Interviewer: The target is a YdhG-like domain-containing protein from the Terrabacteria group: METFEEFLETIENPDHREQTKKVLDWVSESYPELGQRIGWNQPMFTHHGTFILAFSTSKKHLAVSPEKAGIDYFADEIRKAGHDHSKMLVRFPWGKPVDYELLGKMIEFNIKDKAECTTFWRK

The starting nanobody, numbered sequentially along its chain, is: QVQLQESGGGLVQPGGSLRLSCAASGFIIDRYSTSWVRQAPGEGREWVSGIMALGGFTDYADSVKGRFTIARDNVKNTLYLLMDSLKSDDTAVYYCAKGSPGFYFDDLDELDSWGQGTQVTVSS

Co-folded model of the target and the binder:
């Protein structure tokens, strides 16, 4: 798997596929400075070679990872917004609106916090 | 066909050690998140530890942190759980499980393939 289009084609439910495409397009359009790649079969956004944000899907959710540090930093805001999360993920159930404000905050936090990061992952 | 086969369980005294193995076939182990999950008698399933495909990050349940070590051998396509300082509370059937590609290793609902399990009994 090499492209976001190939990733989208793996999503069997067409409503899930369309919503996922809209979210990926939103990130691309809002943050054109981010690089795009597939890593571990998942769409990823990068900045100067560092990981910023990635998406995956399940039967129930669109999931986003801003690294563990991004989850930790926004943990109170995620809980206050009523989103389910794990140590590495925030989950957006397919029947509910995606929280684009939170996405933007996570992206901008990682761009700033990783500005001097020279590795793909935080150390 | 995806198959997972656990081995290495047994009877051990408290404070003892065991090494569980999970031989995987039908998929390449480092391309998927993989986990150890246990089920004690009369209880629900408890996630124990996992390795993400993404970056090879590992994590552990608080109940086993510092005592258990998850590892994998990509050449042998095998997942391991090294269990030290075993306690009676660790008595359970231990399952190896495969998640989807990417991030899912500590969400039991997202694990899509399971082994048959291996019994670990810690008795005093």
């Amino acid at each position: 798997m090499e492209t976001f289009e190939e990733f989208l084609e793996t999503i069997e439910n067409p409503d899930h596929r369309e919503q996922t495409k809209k979210v990926l397009d939103w990130v691309s359009e809002s943050y054109p400075e981010l690089g795009q790649r597939i890593g571990w079969n998942q769409p990823m956004f990068t900045h100067h070679g560092t990981f910023i944000l990635a998406f995956s899907t399940s039967k129930k959710h669109l999931a986003v990872s801003p690294e563990k540090a991004g989850i930790d930093y926004f943990a109170d805001e995620i809980r206050k917004a009523g989103h389910d999360h794990s140590k590495m993920l925030v989950r957006f159930p397919w029947g509910k609106p995606v929280d684009y404000e939170l996405l933007g905050k996570m992206i901008e936090f990682n761009i700033k916090d990783k500005a001097e990061c020279t590795t793909f992952w935080r150390k | 066909q995806v198959q997972l086969q656990e081995s290495g369980g047994g009877l051990v005294q408290p404070g003892g050690s065991l090494r569980l193995s999970c031989a995987a076939s039908g998929f390449i182990i480092d391309r998927y998140s993989t986990s150890w999950v246990r089920q004690a008698p009369g209880e629900g399933r408890e996630w124990v530890s996992g390795i993400m495909a993404l970056g090879g990050f590992t994590d552990y349940a608080d109940s086993v942190k510092g005592r258990f070590t998850i590892a994998r051998d990509n050449v042998k396509n095998t997942l391991y759980l090294l269990m030290d300082s075993l306690k009676s509370d660790d008595t359970a059937v231990y399952y190896c499980a495969k998640g989807s590609p990417g991030f899912y290793f500590d969400d039991l609902d997202e694990l899509d393939s399971w082994g048959q399990g291996t019994q670990v009994t810690v008795s005093s």

Designer: All structures and effects here come from computational prediction, with no binding measured.

Interviewer: The first mutant changes P to H at position 101 and G to S at 102, in CDR3. What happens?

Designer: Both original residues graze target W40 and Q42, and P101 also brushes target N41. Predicted affinity is lower, so the starting design remains the current lead. The mutant cannot be placed reliably, leaving no contacts to explain why.

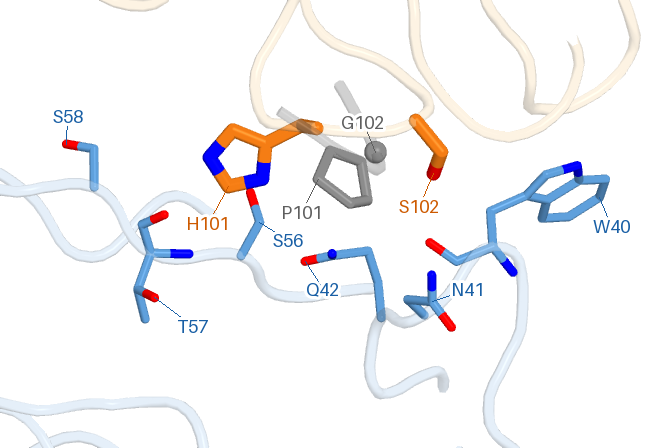
P to H at 101 and G to S at 102, overlaid on the earlier pose, with old side chains gray, new ones orange and target residues, including W40 and Q42, blue. Throughout, dashed lines are the polar contacts of just the one model drawn; some don't hold up in repeat predictions, and the text doesn't count them.

Interviewer: What about G to I at position 102 with D to E at 107?

Designer: G102 lies lightly against target W40 and Q42, while D107 forms a salt bridge with target R91. Predicted binding is greatly reduced. No dependable pose emerges, and neither mutation can be blamed individually.

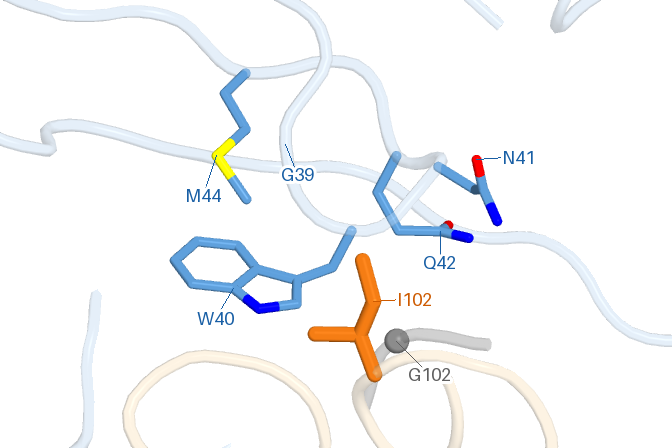
G to I at 102, overlaid on the earlier pose near target W40, Q42 and M44.

Interviewer: And P to K at position 101 with G to I at 102?

Designer: These replace the same slight contacts around target W40 and Q42. Predicted affinity is higher, making this the current lead. The pose shifts: K101 hydrogen-bonds to the backbone of target T57, and I102 rests against target W40 and W121. Binder F57 moves from target W121 to K68, F103 gains target W121, and Y104 hydrogen-bonds to target H61. The longer side chains probably reach surface that was underused. I102 was also in the previous mutant, so its partner mutation matters.

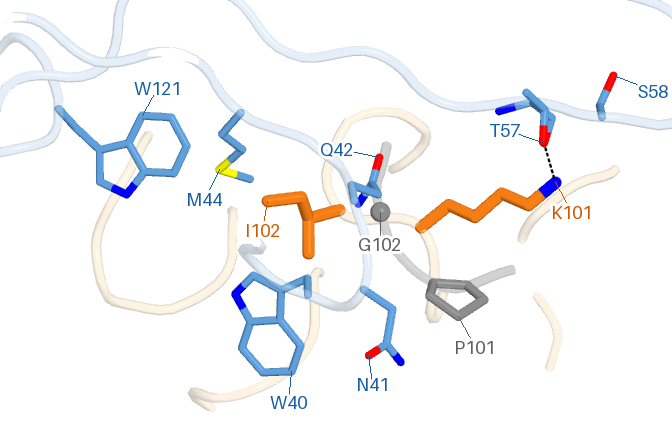
P to K at 101 and G to I at 102, with target W40, T57 and W121.

Interviewer: Next come R to G at position 31, G to D at 56 and F to P at 105.

Designer: R31 skims target W40, G56 skims target W121, and F105 presses against target M88. The calculation strongly disfavors this mutant and gives no trustworthy pose. Each mutation adds or removes a glycine or proline, so altered loop shapes are one possible cause.

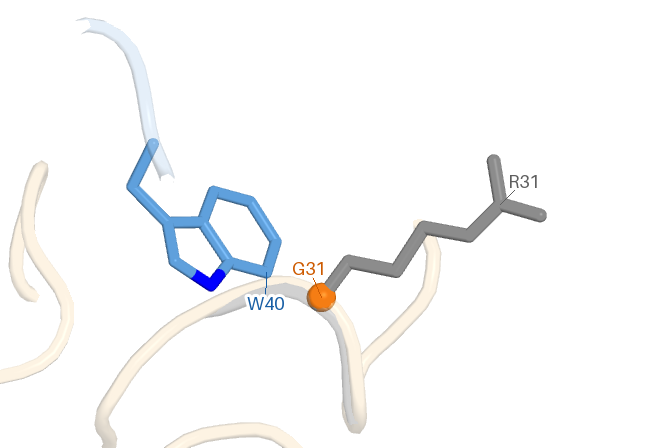
R to G at 31, overlaid on the earlier pose beside target W40.

Interviewer: How do Y to M at position 32, M to H at 52 and L to Y at 54 fare?

Designer: Y32 has no consistent contact, M52 lies against target M88 and W121, and L54 meets target W40. This is a poorer predicted binder. M32 makes no steady contact and Y54 retains target W40. H52 keeps target W121 but loses M88, while binder F57 leaves target K68. The rigid rings may fit CDR2 less comfortably here.

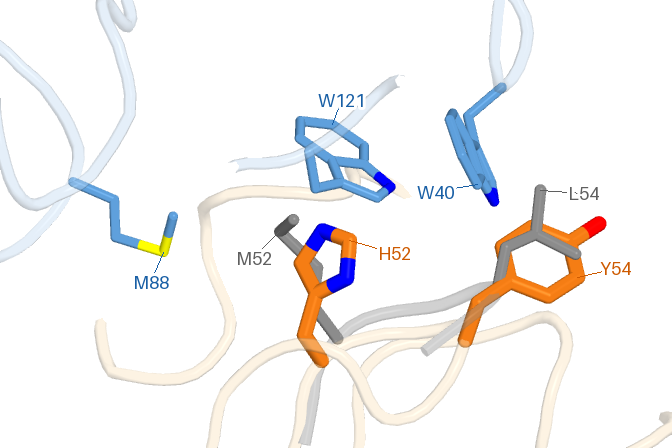
M to H at 52 and L to Y at 54, with target W40, M88 and W121.

Interviewer: What of D to S at position 30, D to R at 59 and E to S at 110?

Designer: D30 makes no lasting contact, D59 forms a salt bridge with target K87, and E110 just reaches target S58. Predicted affinity is much lower, and the placement is uncertain. Arginine at 59 would face a positive lysine, making repulsion a plausible contributor.

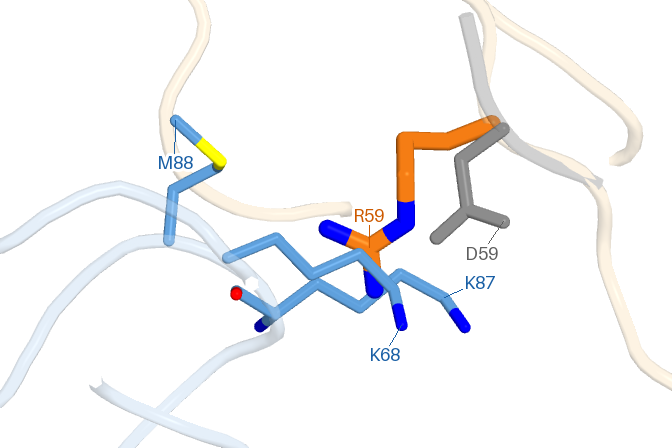
D to R at 59, overlaid on the earlier pose near target K68, K87 and M88.

Interviewer: Consider Y to V at position 32 with F to Y at 103.

Designer: Y32 has no regular partner, whereas F103 nestles among target Q42, M44, F51, A54, S65, M88, L89 and W121. The pair is predicted to impair binding. V32 gains no contact, Y103 loses target M44, and framework W47 loses target K87. This largely nonpolar pocket may accommodate an added hydroxyl poorly.

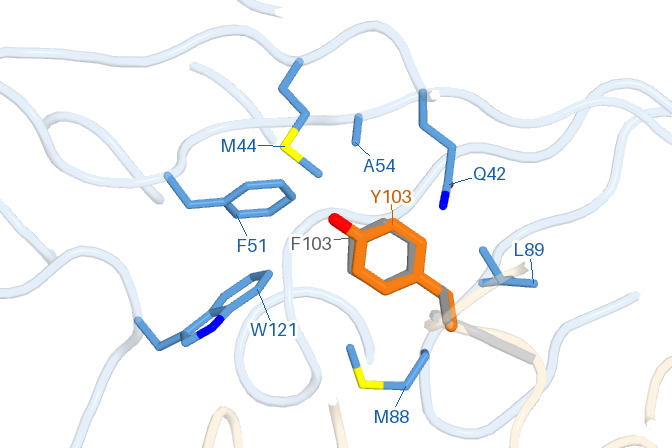
F to Y at 103, among target M44, F51, L89 and W121.

Interviewer: Suppose F to Y at position 103 comes with D to E at 59 and K to S at 101.

Designer: F103 occupies that pocket, D59 pairs with target K87, and K101 bonds to the target backbone at T57. Predicted binding is sharply reduced. There is no reliable pose to inspect, but disturbing several anchors together could explain it.

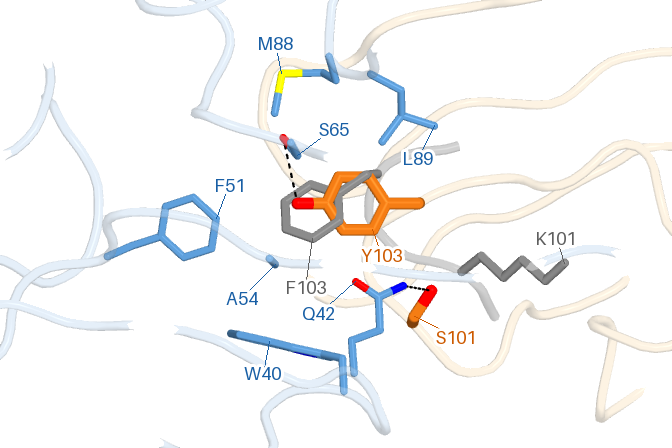
F to Y at 103 and K to S at 101, with target W40, Q42 and F51.

Interviewer: What follows from I to T at position 28, M to L at 52 and L to D at 54?

Designer: I28 has no stable contact, M52 meets target M88 and W121, and L54 leans on target W40. The calculation favors this mutant, which becomes the current lead. T28 remains unengaged and L52 keeps only target W121. D54 contacts both target tryptophans and hydrogen-bonds to W121, although binder I102 loses that residue. A carboxylate can accept a bond from tryptophan's ring NH, which may contribute, though no mutant isolates it.

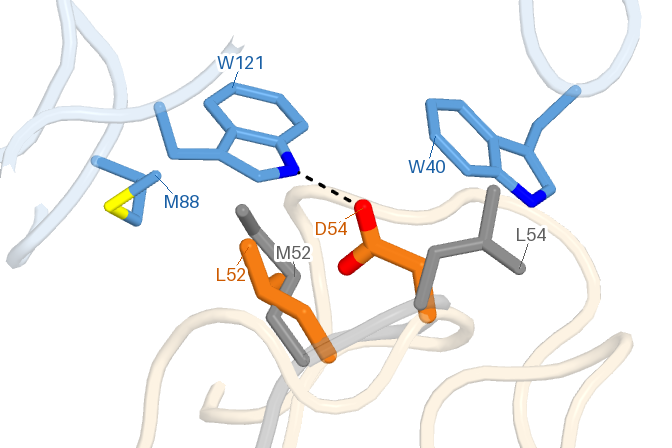
L to D at 54 and M to L at 52, with target W40, M88 and W121.

Interviewer: Now take L to Y at position 52, A to M at 53 and D to W at 59.

Designer: L52 sits against target W121, A53 against target W40, and D59 against target K68 and K87, with a salt bridge to the latter. The result is a far poorer predicted binder. Y52 only grazes target M88, M53 keeps target W40, and W59 meets target K68 and M88 without a salt bridge. Binder D54 loses its packing with target W121, and F57 trades target K68 and M88 for W121. Added bulk and lost charge pairing probably unsettle CDR2.

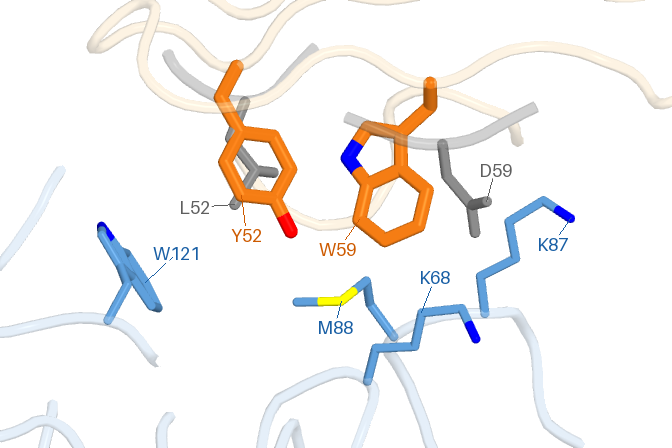
D to W at 59 and L to Y at 52, with target K68, K87, M88 and W121.

Interviewer: How about G to S at position 55 and F to I at 57?

Designer: G55 lacks a steady partner, and F57 touches target K68 and M88. Predicted binding is improved, and both mutations join the current lead. S55 reaches target W121, while I57 retains target K68. Binder D59 adds a salt bridge to that lysine, and R31 and Y60 gain backbone hydrogen bonds with target W40 and K87, respectively. The benefit may come from neighbors settling more closely.

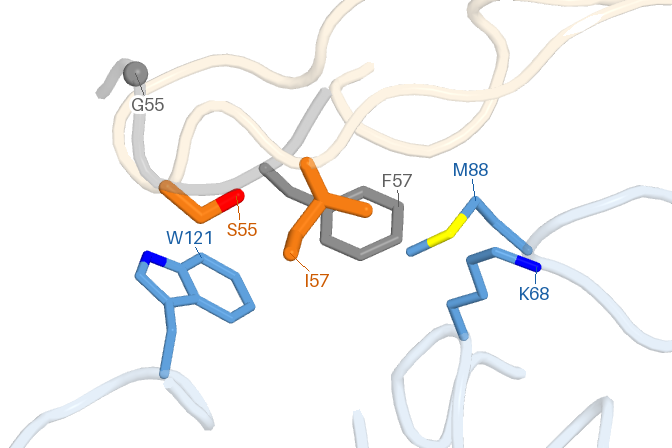
F to I at 57 and G to S at 55, with target K68, M88 and W121.

Interviewer: And R to G at position 31, D to E at 107 and L to Y at 111?

Designer: R31 has its backbone bond with target W40, D107 pairs with target R91, and L111 has no persistent contact. These mutations are predicted to impair binding severely. Without a credible pose the cause is unclear, though both mutants carrying G31 fare badly, perhaps because glycine loosens CDR1.

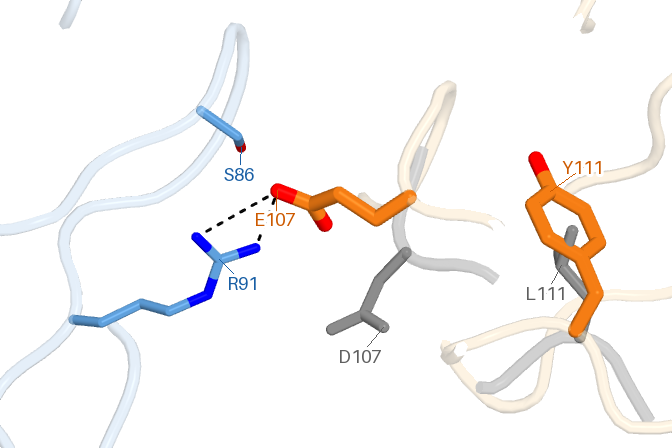
D to E at 107 and L to Y at 111, with target S86 and R91.

Interviewer: What does G to P at position 99 do alongside D to E at 107?

Designer: G99 has no regular target contact, and D107 bridges to target R91. Predicted affinity is higher, so this becomes the current lead. E107 keeps the bridge and P99 adds no contact, so contacts do not explain the gain. Proline might stiffen CDR3 in a useful shape. E107 is evidently tolerated here, despite appearing in earlier disfavored mutants.

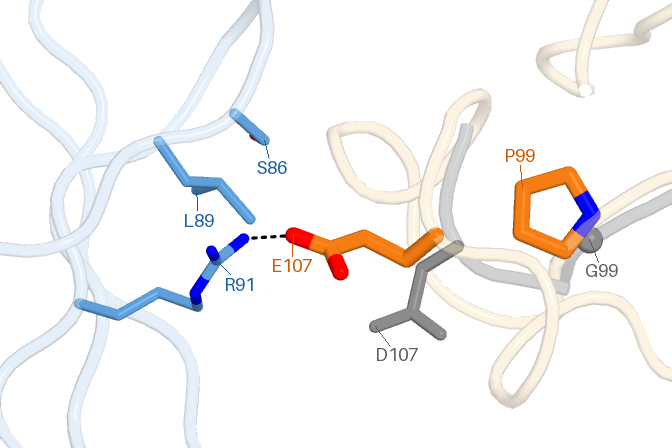
D to E at 107 and G to P at 99, with target S86, L89 and R91.

Interviewer: What about A to S at position 53 and E to I at 110?

Designer: A53 brushes target W40 and W121, and E110 brushes target S58. The calculation heavily disfavors the pair and yields no convincing placement. Such light contacts do not account for so large a loss.

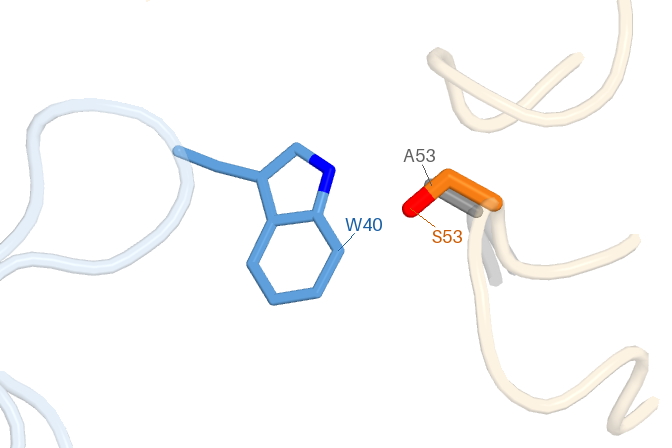
A to S at 53, overlaid on the earlier pose beside target W40.

Interviewer: And D to E at position 59 with K to S at 101?

Designer: D59 bridges to target K68 and K87, and K101 bonds to the backbone of target T57. Predicted affinity is far lower. E59 merely skims target K68, while S101 contacts and hydrogen-bonds to target Q42. Binder D54 loses its packing with target W121, and Y60 its bond with target K87. Binder K65 no longer sits near that like-charged lysine, but any relief seems insufficient. Side-chain reach probably matters, although the two mutations cannot be separated.

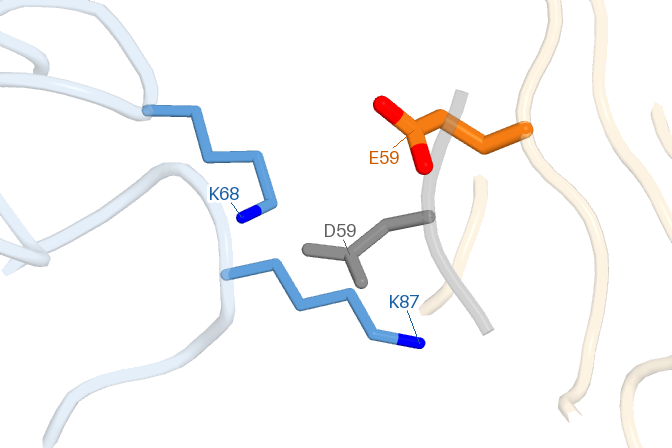
D to E at 59, with target K68 and K87.

Interviewer: Which design comes out best overall?

Designer: The current lead, carrying T28, L52, D54, S55, I57, P99, K101, I102 and E107. It is a far better predicted binder than the start, with a confidently modelled interface. Its sequence is: QVQLQESGGGLVQPGGSLRLSCAASGFTIDRYSTSWVRQAPGEGREWVSGILADSGITDYADSVKGRFTIARDNVKNTLYLLMDSLKSDDTAVYYCAKPSKIFYFDELDELDSWGQGTQVTVSS

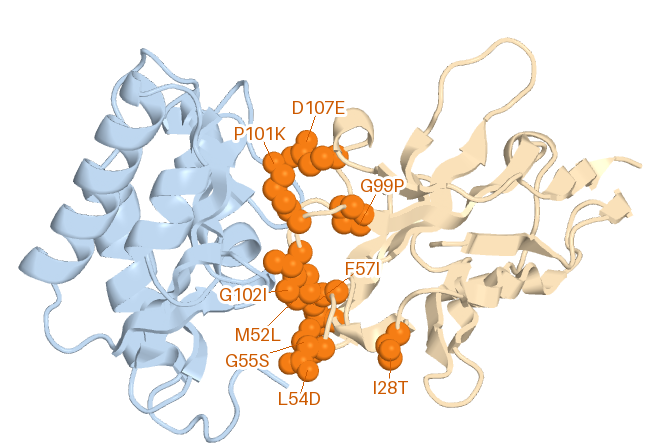
The whole final complex, with the target pale blue, the binder pale orange and side chains that differ from the start as orange spheres.

Interviewer: What does this target want from a binder?

Designer: The predictions favor a nonpolar core with well-placed polar partners around it. In CDR3, that means phenylalanine at 103 for the target's M44, F51 and L89 pocket, isoleucine at 102 against target W40 and W121, and lysine at 101 reaching the target's T57 backbone. Aromatic Y104 and F105 cover target L89 and M88, and an acid at 107 pairs with target R91.

In CDR2, they favor modestly sized L52, D54 and S55 around target W121, and aspartate at 59 for target K68 and K87. They disfavor combinations that replace D59, put rings at 52, shorten K101, add a hydroxyl at 103, introduce glycine at 31 or replace E110. Because the mutations always come in groups, these preferences are firmer for the combinations than for any single residue.